Interviewer: This site on holo-[acyl-carrier-protein] synthase mixes arginines with exposed hydrophobic side chains and a few acids. A binder has to cover the greasy parts while compensating any charged group it takes out of water.

The target is: MSVGIGLDLLDIDRLERALERRPHLAGRLFTDGEQAYAARRARPGQHLAARFCAKEAVTKALALDVFRPLEIEVRGGGSAEVGIMLSGEAARIAAERHLDVRVSLTHTPTTAGAVAIAHEVPAG

The starting minibinder, 91 residues long, is: SNNEIKDKLLDFGKELMGGKGYSVLMTKEEAKEFVEKMKEKAKEFGVEPIEEADEYSRVLELVSEKAGLEIIILVDDNNRVYLMDDPSLSQ

Structure prediction before any mutation:
Amino acid sequence: MSVGIGLDLLDIDRLERALERRPHLAGRLFTDGEQAYAARRARPGQHLAARFCAKEAVTKALALDVFRPLEIEVRGGGSAEVGIMLSGEAARIAAERHLDVRVSLTHTPTTAGAVAIAHEVPAG
Amino acid sequence: SNNEIKDKLLDFGKELMGGKGYSVLMTKEEAKEFVEKMKEKAKEFGVEPIEEADEYSRVLELVSEKAGLEIIILVDDNNRVYLMDDPSLSQ
Repeated sequence: MSVGIGLDLLDIDRLERALERRPHLAGRLFTDGEQAYAARRARPGQHLAARFCAKEAVTKALALDVFRPLEIEVRGGGSAEVGIMLSGEAARIAAERHLDVRVSLTHTPTTAGAVAIAHEVPAG
Repeated sequence: SNNEIKDKLLDFGKELMGGKGYSVLMTKEEAKEFVEKMKEKAKEFGVEPIEEADEYSRVLELVSEKAGLEIIILVDDNNRVYLMDDPSLSQ
């Protein structure tokens, strides 16, 4: 049963400019694993933009009132199934509510997007 | 860990956001006021405000190694303000 939903869209160029202008911003928004994944792709910023959208979508789906992008890690991509690993406070809140999240990511040449669904899982 | 100062600063930020969630689209003037109020509140708790800004964006970091906290206020080029928590200094 779905408990929450979140959606986000982002202009890829805007994220790319922000990351170019502010050294270290990528480390505030993305895990080492996410940065490594994106760096192996032809257009790293496209993949980072999609992951930013996923983090926003998950935050919205869980109805969180603080953004904790490093605690919402996108795993997988390419030939691997895409999923979310929660950690820290985000994980604690989801566990207290017996929620798990699923995501789907997409992009066009100019826009990245993601949808997230928070759904109940059996306690224990 | 239990971090009362971080919680108080995040709660103050949430109050300024008016309960509208983790990010709010503001006017340029409102975003500046938000940043200044967060800086003032952080100083009340001995938390160092570090700000970088240019014509397109602003990042305010509220940092205390002693208290084990780092809160980030990101203002994007449309004046959308994000209230962020960075766990890097948390144990």

How are its mutants judged?

Designer: All structures and binding changes here are computed predictions, not laboratory measurements. Each mutant is made from the best design so far, the reference, and compared with it.

Interviewer: What does M84W do in the binder's fifth strand?

Designer: It brings a large predicted loss. The methionine lies against the target's L29, F67 and P69, whereas the tryptophan mutant cannot be placed reliably on the target. A rigid double ring is probably too bulky for that space.

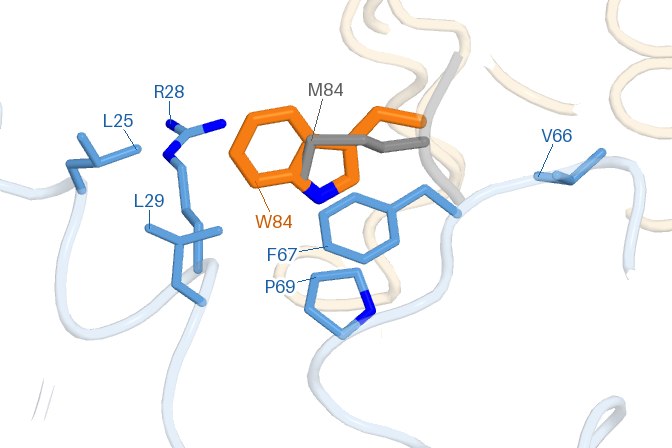
M84W, with the old side chain in gray, the new one in orange, and target residues including L29, F67 and P69 in blue. Here and below, any dashes link polar atoms that lie close in one sampled model; a bond that most other predictions lack is treated as absent in the text.

Interviewer: And Y22I, in a binder loop?

Designer: The modelled interface deteriorates sharply. Tyrosine hydrogen-bonds to the target's E56 and rests against it and T59, K60, D65, V66 and F67. Isoleucine loses the bond and the K60 contact, suggesting it lacks the reach. The binder's S23 bonds to E56 instead, without making up the difference.

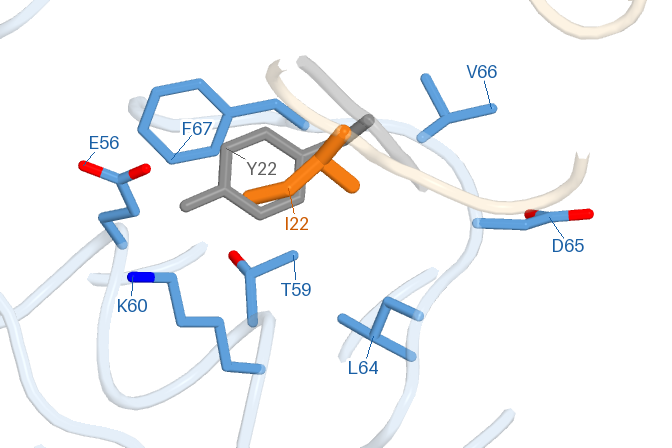
Y22I beside the target's E56, T59, K60 and F67.

Interviewer: What about D54Q, V59W and D85I together, in the second, third and fifth strands?

Designer: The predicted effect is strongly negative. The aspartates lose their salt bridges, D54 with the target's R22 and D85 with its R68. Q54 bonds to the target's R21 backbone, W59 extends beyond R22 to L25 and R28, and I85 meets V66. Added packing seems a poor trade for the charge pairs, though no single mutation can be blamed.

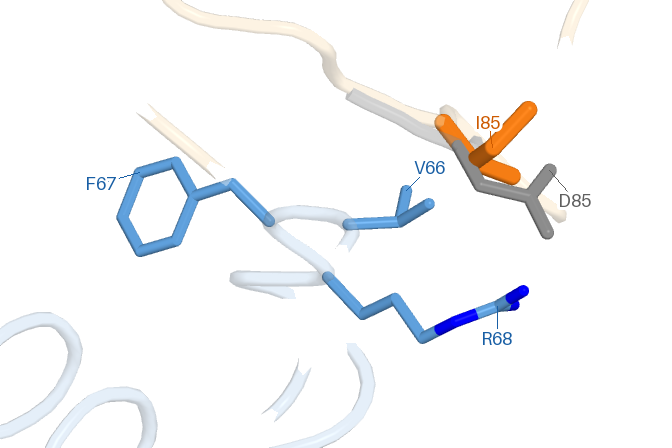
D85I with the target's V66, F67 and R68.

Interviewer: How does M84V fare?

Designer: It is predicted to be harmless, with no real gain, so the reference stays. The shorter valine no longer reaches the target's L29 but still touches F67 and P69, which suggests that the L29 contact is dispensable.

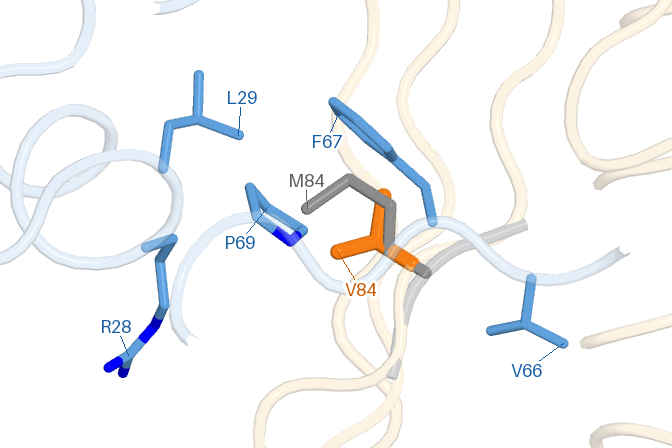
M84V near the target's L29, F67 and P69.

Interviewer: Further along that strand, what of D86Y?

Designer: That is a predicted gain, and it becomes the reference. Aspartate forms a salt bridge with the target's R28. Tyrosine instead hydrogen-bonds to R28's backbone and lies against R28 and L70. This may outweigh both the lost bridge and the contacts that the binder's M84 and P87 give up with L29 and L70.

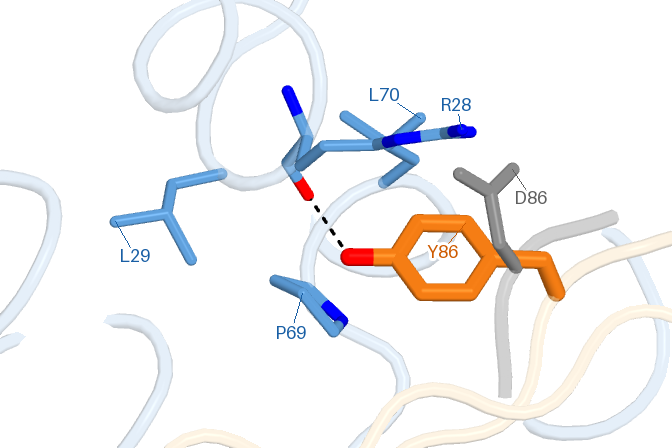
D86Y among the target's R28, L29, P69 and L70.

Interviewer: E70R reverses a charge in the fourth strand. What follows?

Designer: The modelled interface improves, and the mutation is carried forward. A salt bridge with the target's R28 gives way to two neighbouring positive charges, so the local contacts do not explain it. The binder's E52 now pairs with R28, which may compensate.

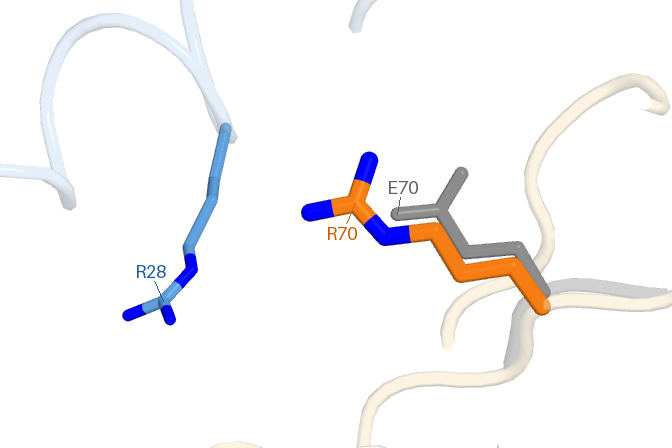
E70R next to the target's R28.

Interviewer: And L83P, in the fifth strand?

Designer: It is predicted to destabilize the complex severely. L83 makes a main-chain hydrogen bond with the backbone of the target's F67, while proline hardly meets that residue. Proline has no amide hydrogen and constrains the backbone, so it probably spoils the strand pairing. The binder's D76 also loses its salt bridge with the target's R14.

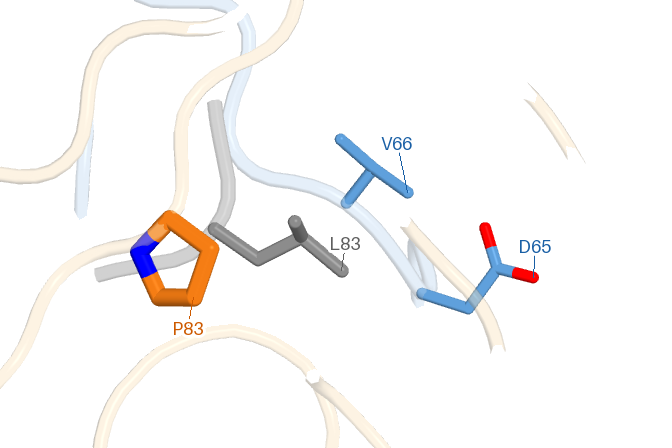
L83P alongside the target's D65 and V66.

Interviewer: What happens with N78D, in the loop before that strand?

Designer: The predicted effect is neutral, and the reference is unchanged. Asparagine only grazes the target's R14, and aspartate forms a salt bridge with it. The binder's D76 and D77 already pair with that arginine, so another acid may add little here.

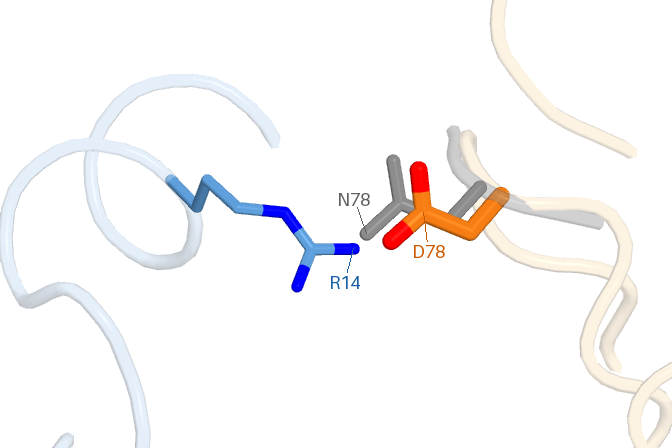
N78D and the target's R14.

Interviewer: Suppose E61S, N78Y and Y82W come together.

Designer: The predicted loss is large. In the reference, E61 in the third strand pairs with the target's R28, and N78 sits at the edge of R14. Y82, in the fifth strand, nestles against the target's F52, E56 and F67 and hydrogen-bonds to E56. The mutant has no trustworthy bound arrangement, so its contacts are unknown. Lost charge or excess bulk could each contribute.

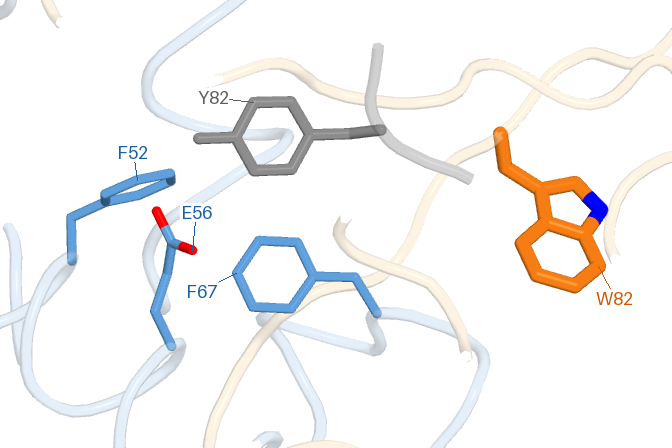
Y82W, laid onto the earlier design's pose, with the target's F52, E56 and F67.

Interviewer: What does D85W do alone?

Designer: It is predicted to be very harmful. Tryptophan keeps the backbone bond to the target's F67 and still leans on R68, but cannot form the salt bridge with it. Contact with this arginine seems to be no substitute for an opposite charge.

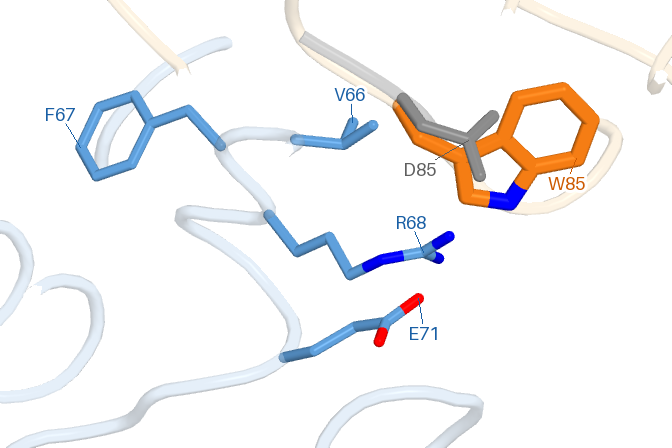
D85W by the target's V66, F67, R68 and E71.

Interviewer: How about R58E and E61R in the third strand, with Y86F?

Designer: The modelled interface deteriorates greatly. Position 58 only brushes the target's R22 either way. E61R replaces a salt bridge to the target's R28 with a like charge, and F86 touches R28, P69 and L70 but lacks the hydroxyl that bonds to R28's backbone. Poorer pairing with R28 is a plausible cause, though the mutations are not separated.

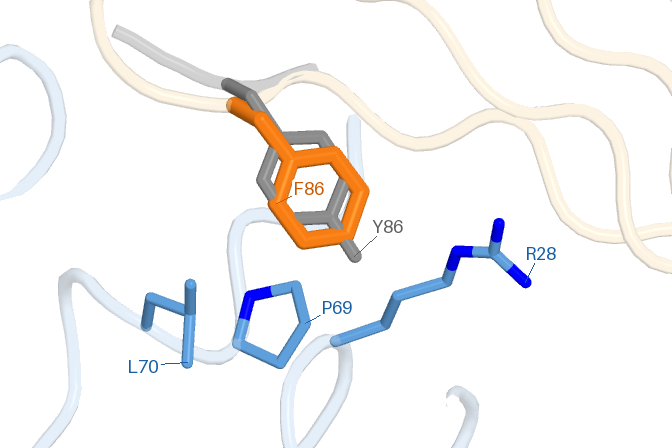
Y86F with the target's R28, P69 and L70.

Interviewer: And Y82F?

Designer: There is no appreciable predicted change, so tyrosine stays. Phenylalanine gives up the hydrogen bond to the target's E56 while keeping the packing against F52, E56 and F67. The ring appears to matter more than the hydroxyl.

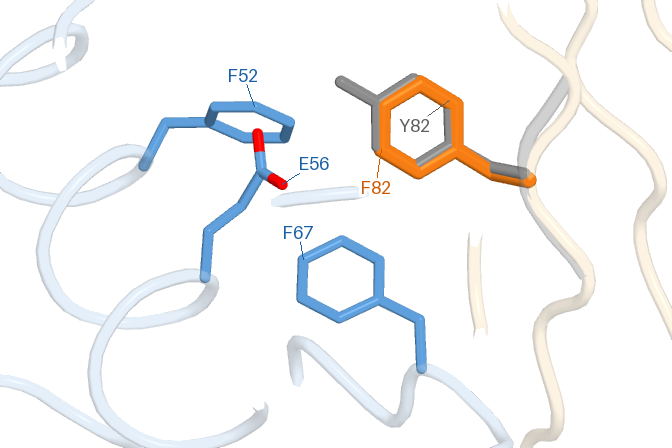
Y82F amid the target's F52, E56 and F67.

Interviewer: What about the same swap in the loop, Y22F?

Designer: Here the predicted effect is negative. The ring keeps all its neighbours, but the hydrogen bond to the target's E56 goes, suggesting that this hydroxyl does matter. Other contacts shift too: the binder's E52 lets go of the target's R28, while its E55 and Y56 pick up R21 and R17 respectively.

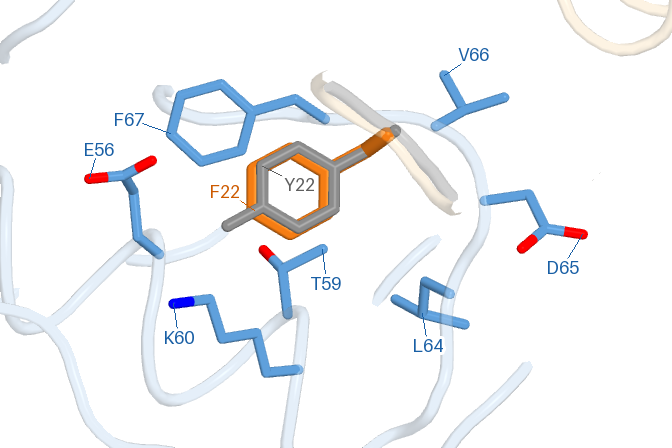
Y22F near the target's E56, K60, D65 and F67.

Interviewer: What comes of combining D77E, N78D and Y86D?

Designer: They are predicted to stabilize the complex, and this mutant becomes the reference. The longer E77 keeps its salt bridge to the target's R14 and also lies against it, while D78 adds another bridge. D86 trades the tyrosine's contacts for the original pairing with the target's R28. Elsewhere, the binder's D54 gains a bridge to R21, R70 settles against R28 and M84 regains L29, though E52 releases R28.

No mutation can take the credit alone. N78D by itself is neutral, and tyrosine is preferred at 86 before E70R is present, so their value may depend on the surrounding charges.

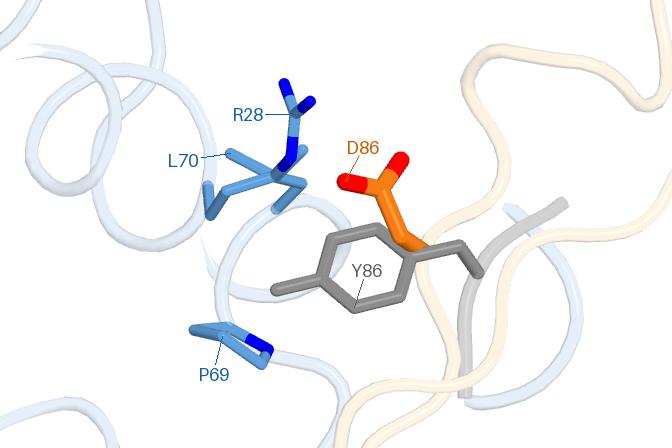
Y86D beside the target's R28, P69 and L70.

Interviewer: And D54G, S57N and D86S?

Designer: That combination is a predicted loss. Glycine drops D54's salt bridges to the target's R21 and R22, and S86 exchanges the bridge to R28 for a bond to its backbone. N57, in the third strand, preserves serine's hydrogen bonds to R22. The missing acids are therefore the likelier cause, though neither is isolated.

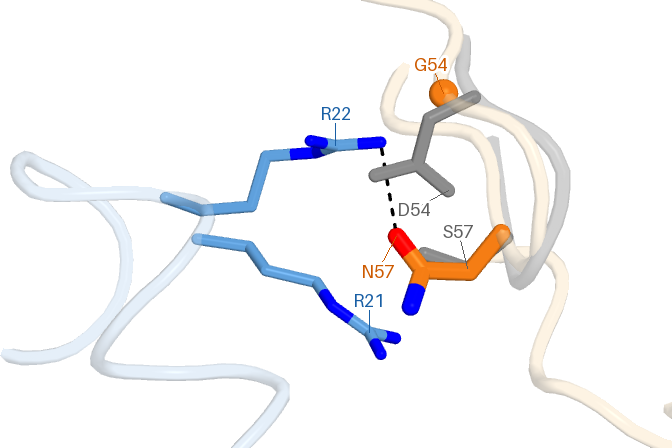
S57N and D54G with the target's R21 and R22.

Interviewer: What about K14Q, in the first helix, with Y22W and M84V?

Designer: Together they are predicted to be harmful. Q14 replaces a salt bridge to the target's D65 with a bond to its backbone. W22 keeps only T59, K60 and F67, and both it and the binder's Y82 lose hold of E56. V84 again falls short of L29. Since M84V alone is harmless in the starting design, suspicion falls on the other two.

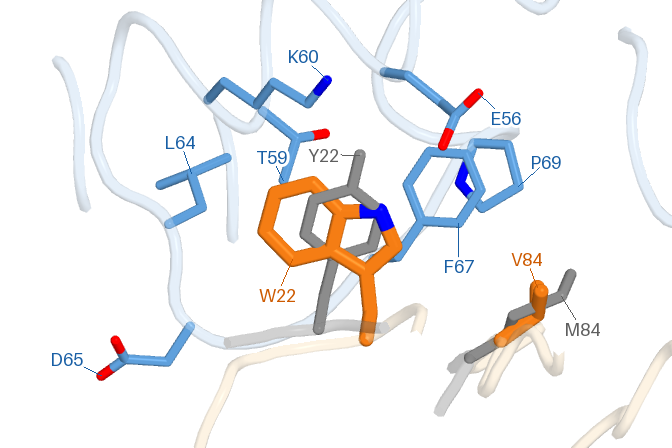
Y22W and M84V among the target's E56, T59, K60, F67 and P69.

Interviewer: How do Y22L, A53G and D86E turn out?

Designer: They are predicted to destabilize the complex greatly. Leucine loses the hydrogen bond to the target's E56 and the contacts with D65 and V66. E86 touches R28 without forming a salt bridge, despite keeping the charge. Position 53, in the second strand, scarcely reaches the target's R22 in either form, although glycine could loosen the strand. The loss fits the other replacements of Y22, but cannot be assigned to that position alone.

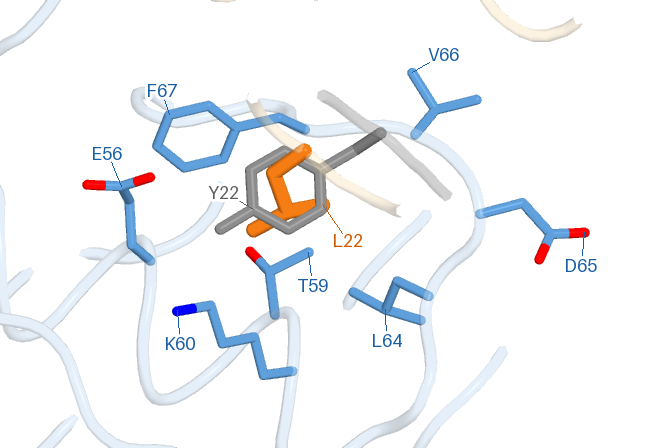
Y22L by the target's E56, D65, V66 and F67.

Interviewer: Which design is best overall?

Designer: The one carrying E70R, D77E and N78D, with position 86 back at aspartate. Its predicted gain over the start is large, and its interface is modelled with confidence.

Its sequence is: SNNEIKDKLLDFGKELMGGKGYSVLMTKEEAKEFVEKMKEKAKEFGVEPIEEADEYSRVLELVSEKAGLRIIILVDEDNRVYLMDDPSLSQ

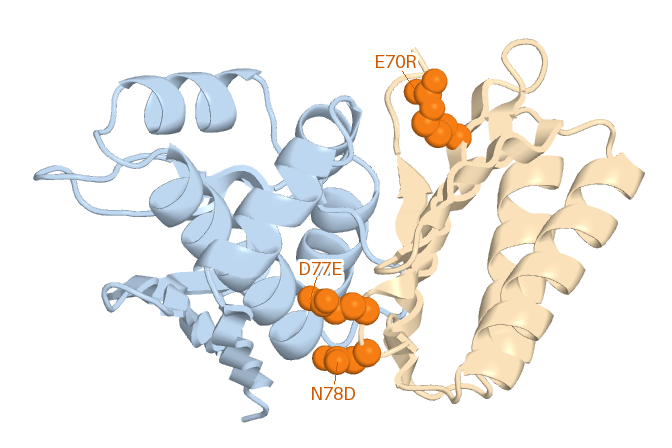
The whole final complex, with the target in pale blue, the binder in pale orange, and the side chains changed by E70R, D77E and N78D as orange spheres.

Interviewer: So what does this target want from a binder?

Designer: The predictions favor aromatic rings around the target's E56 and F67: tyrosine at binder position 22, hydroxyl included, and either tyrosine or phenylalanine at 82. They favor a fifth strand whose backbone pairs with F67 through positions 83 and 85, with a modest hydrophobic residue such as methionine or valine at 84.

Around that core, they favor acids facing the target's arginines. The clearest case is D85 for R68. Combined mutants also support D54 for R21 and R22, E61 and D86 for R28, and E77 with D78 for R14. Charge matching has exceptions, since arginine is preferred to glutamate at 70, and tyrosine can serve at 86.

The predictions argue against proline at 83, tryptophan at 84 or 85, replacing Y22, and stripping several acids from the interface at once.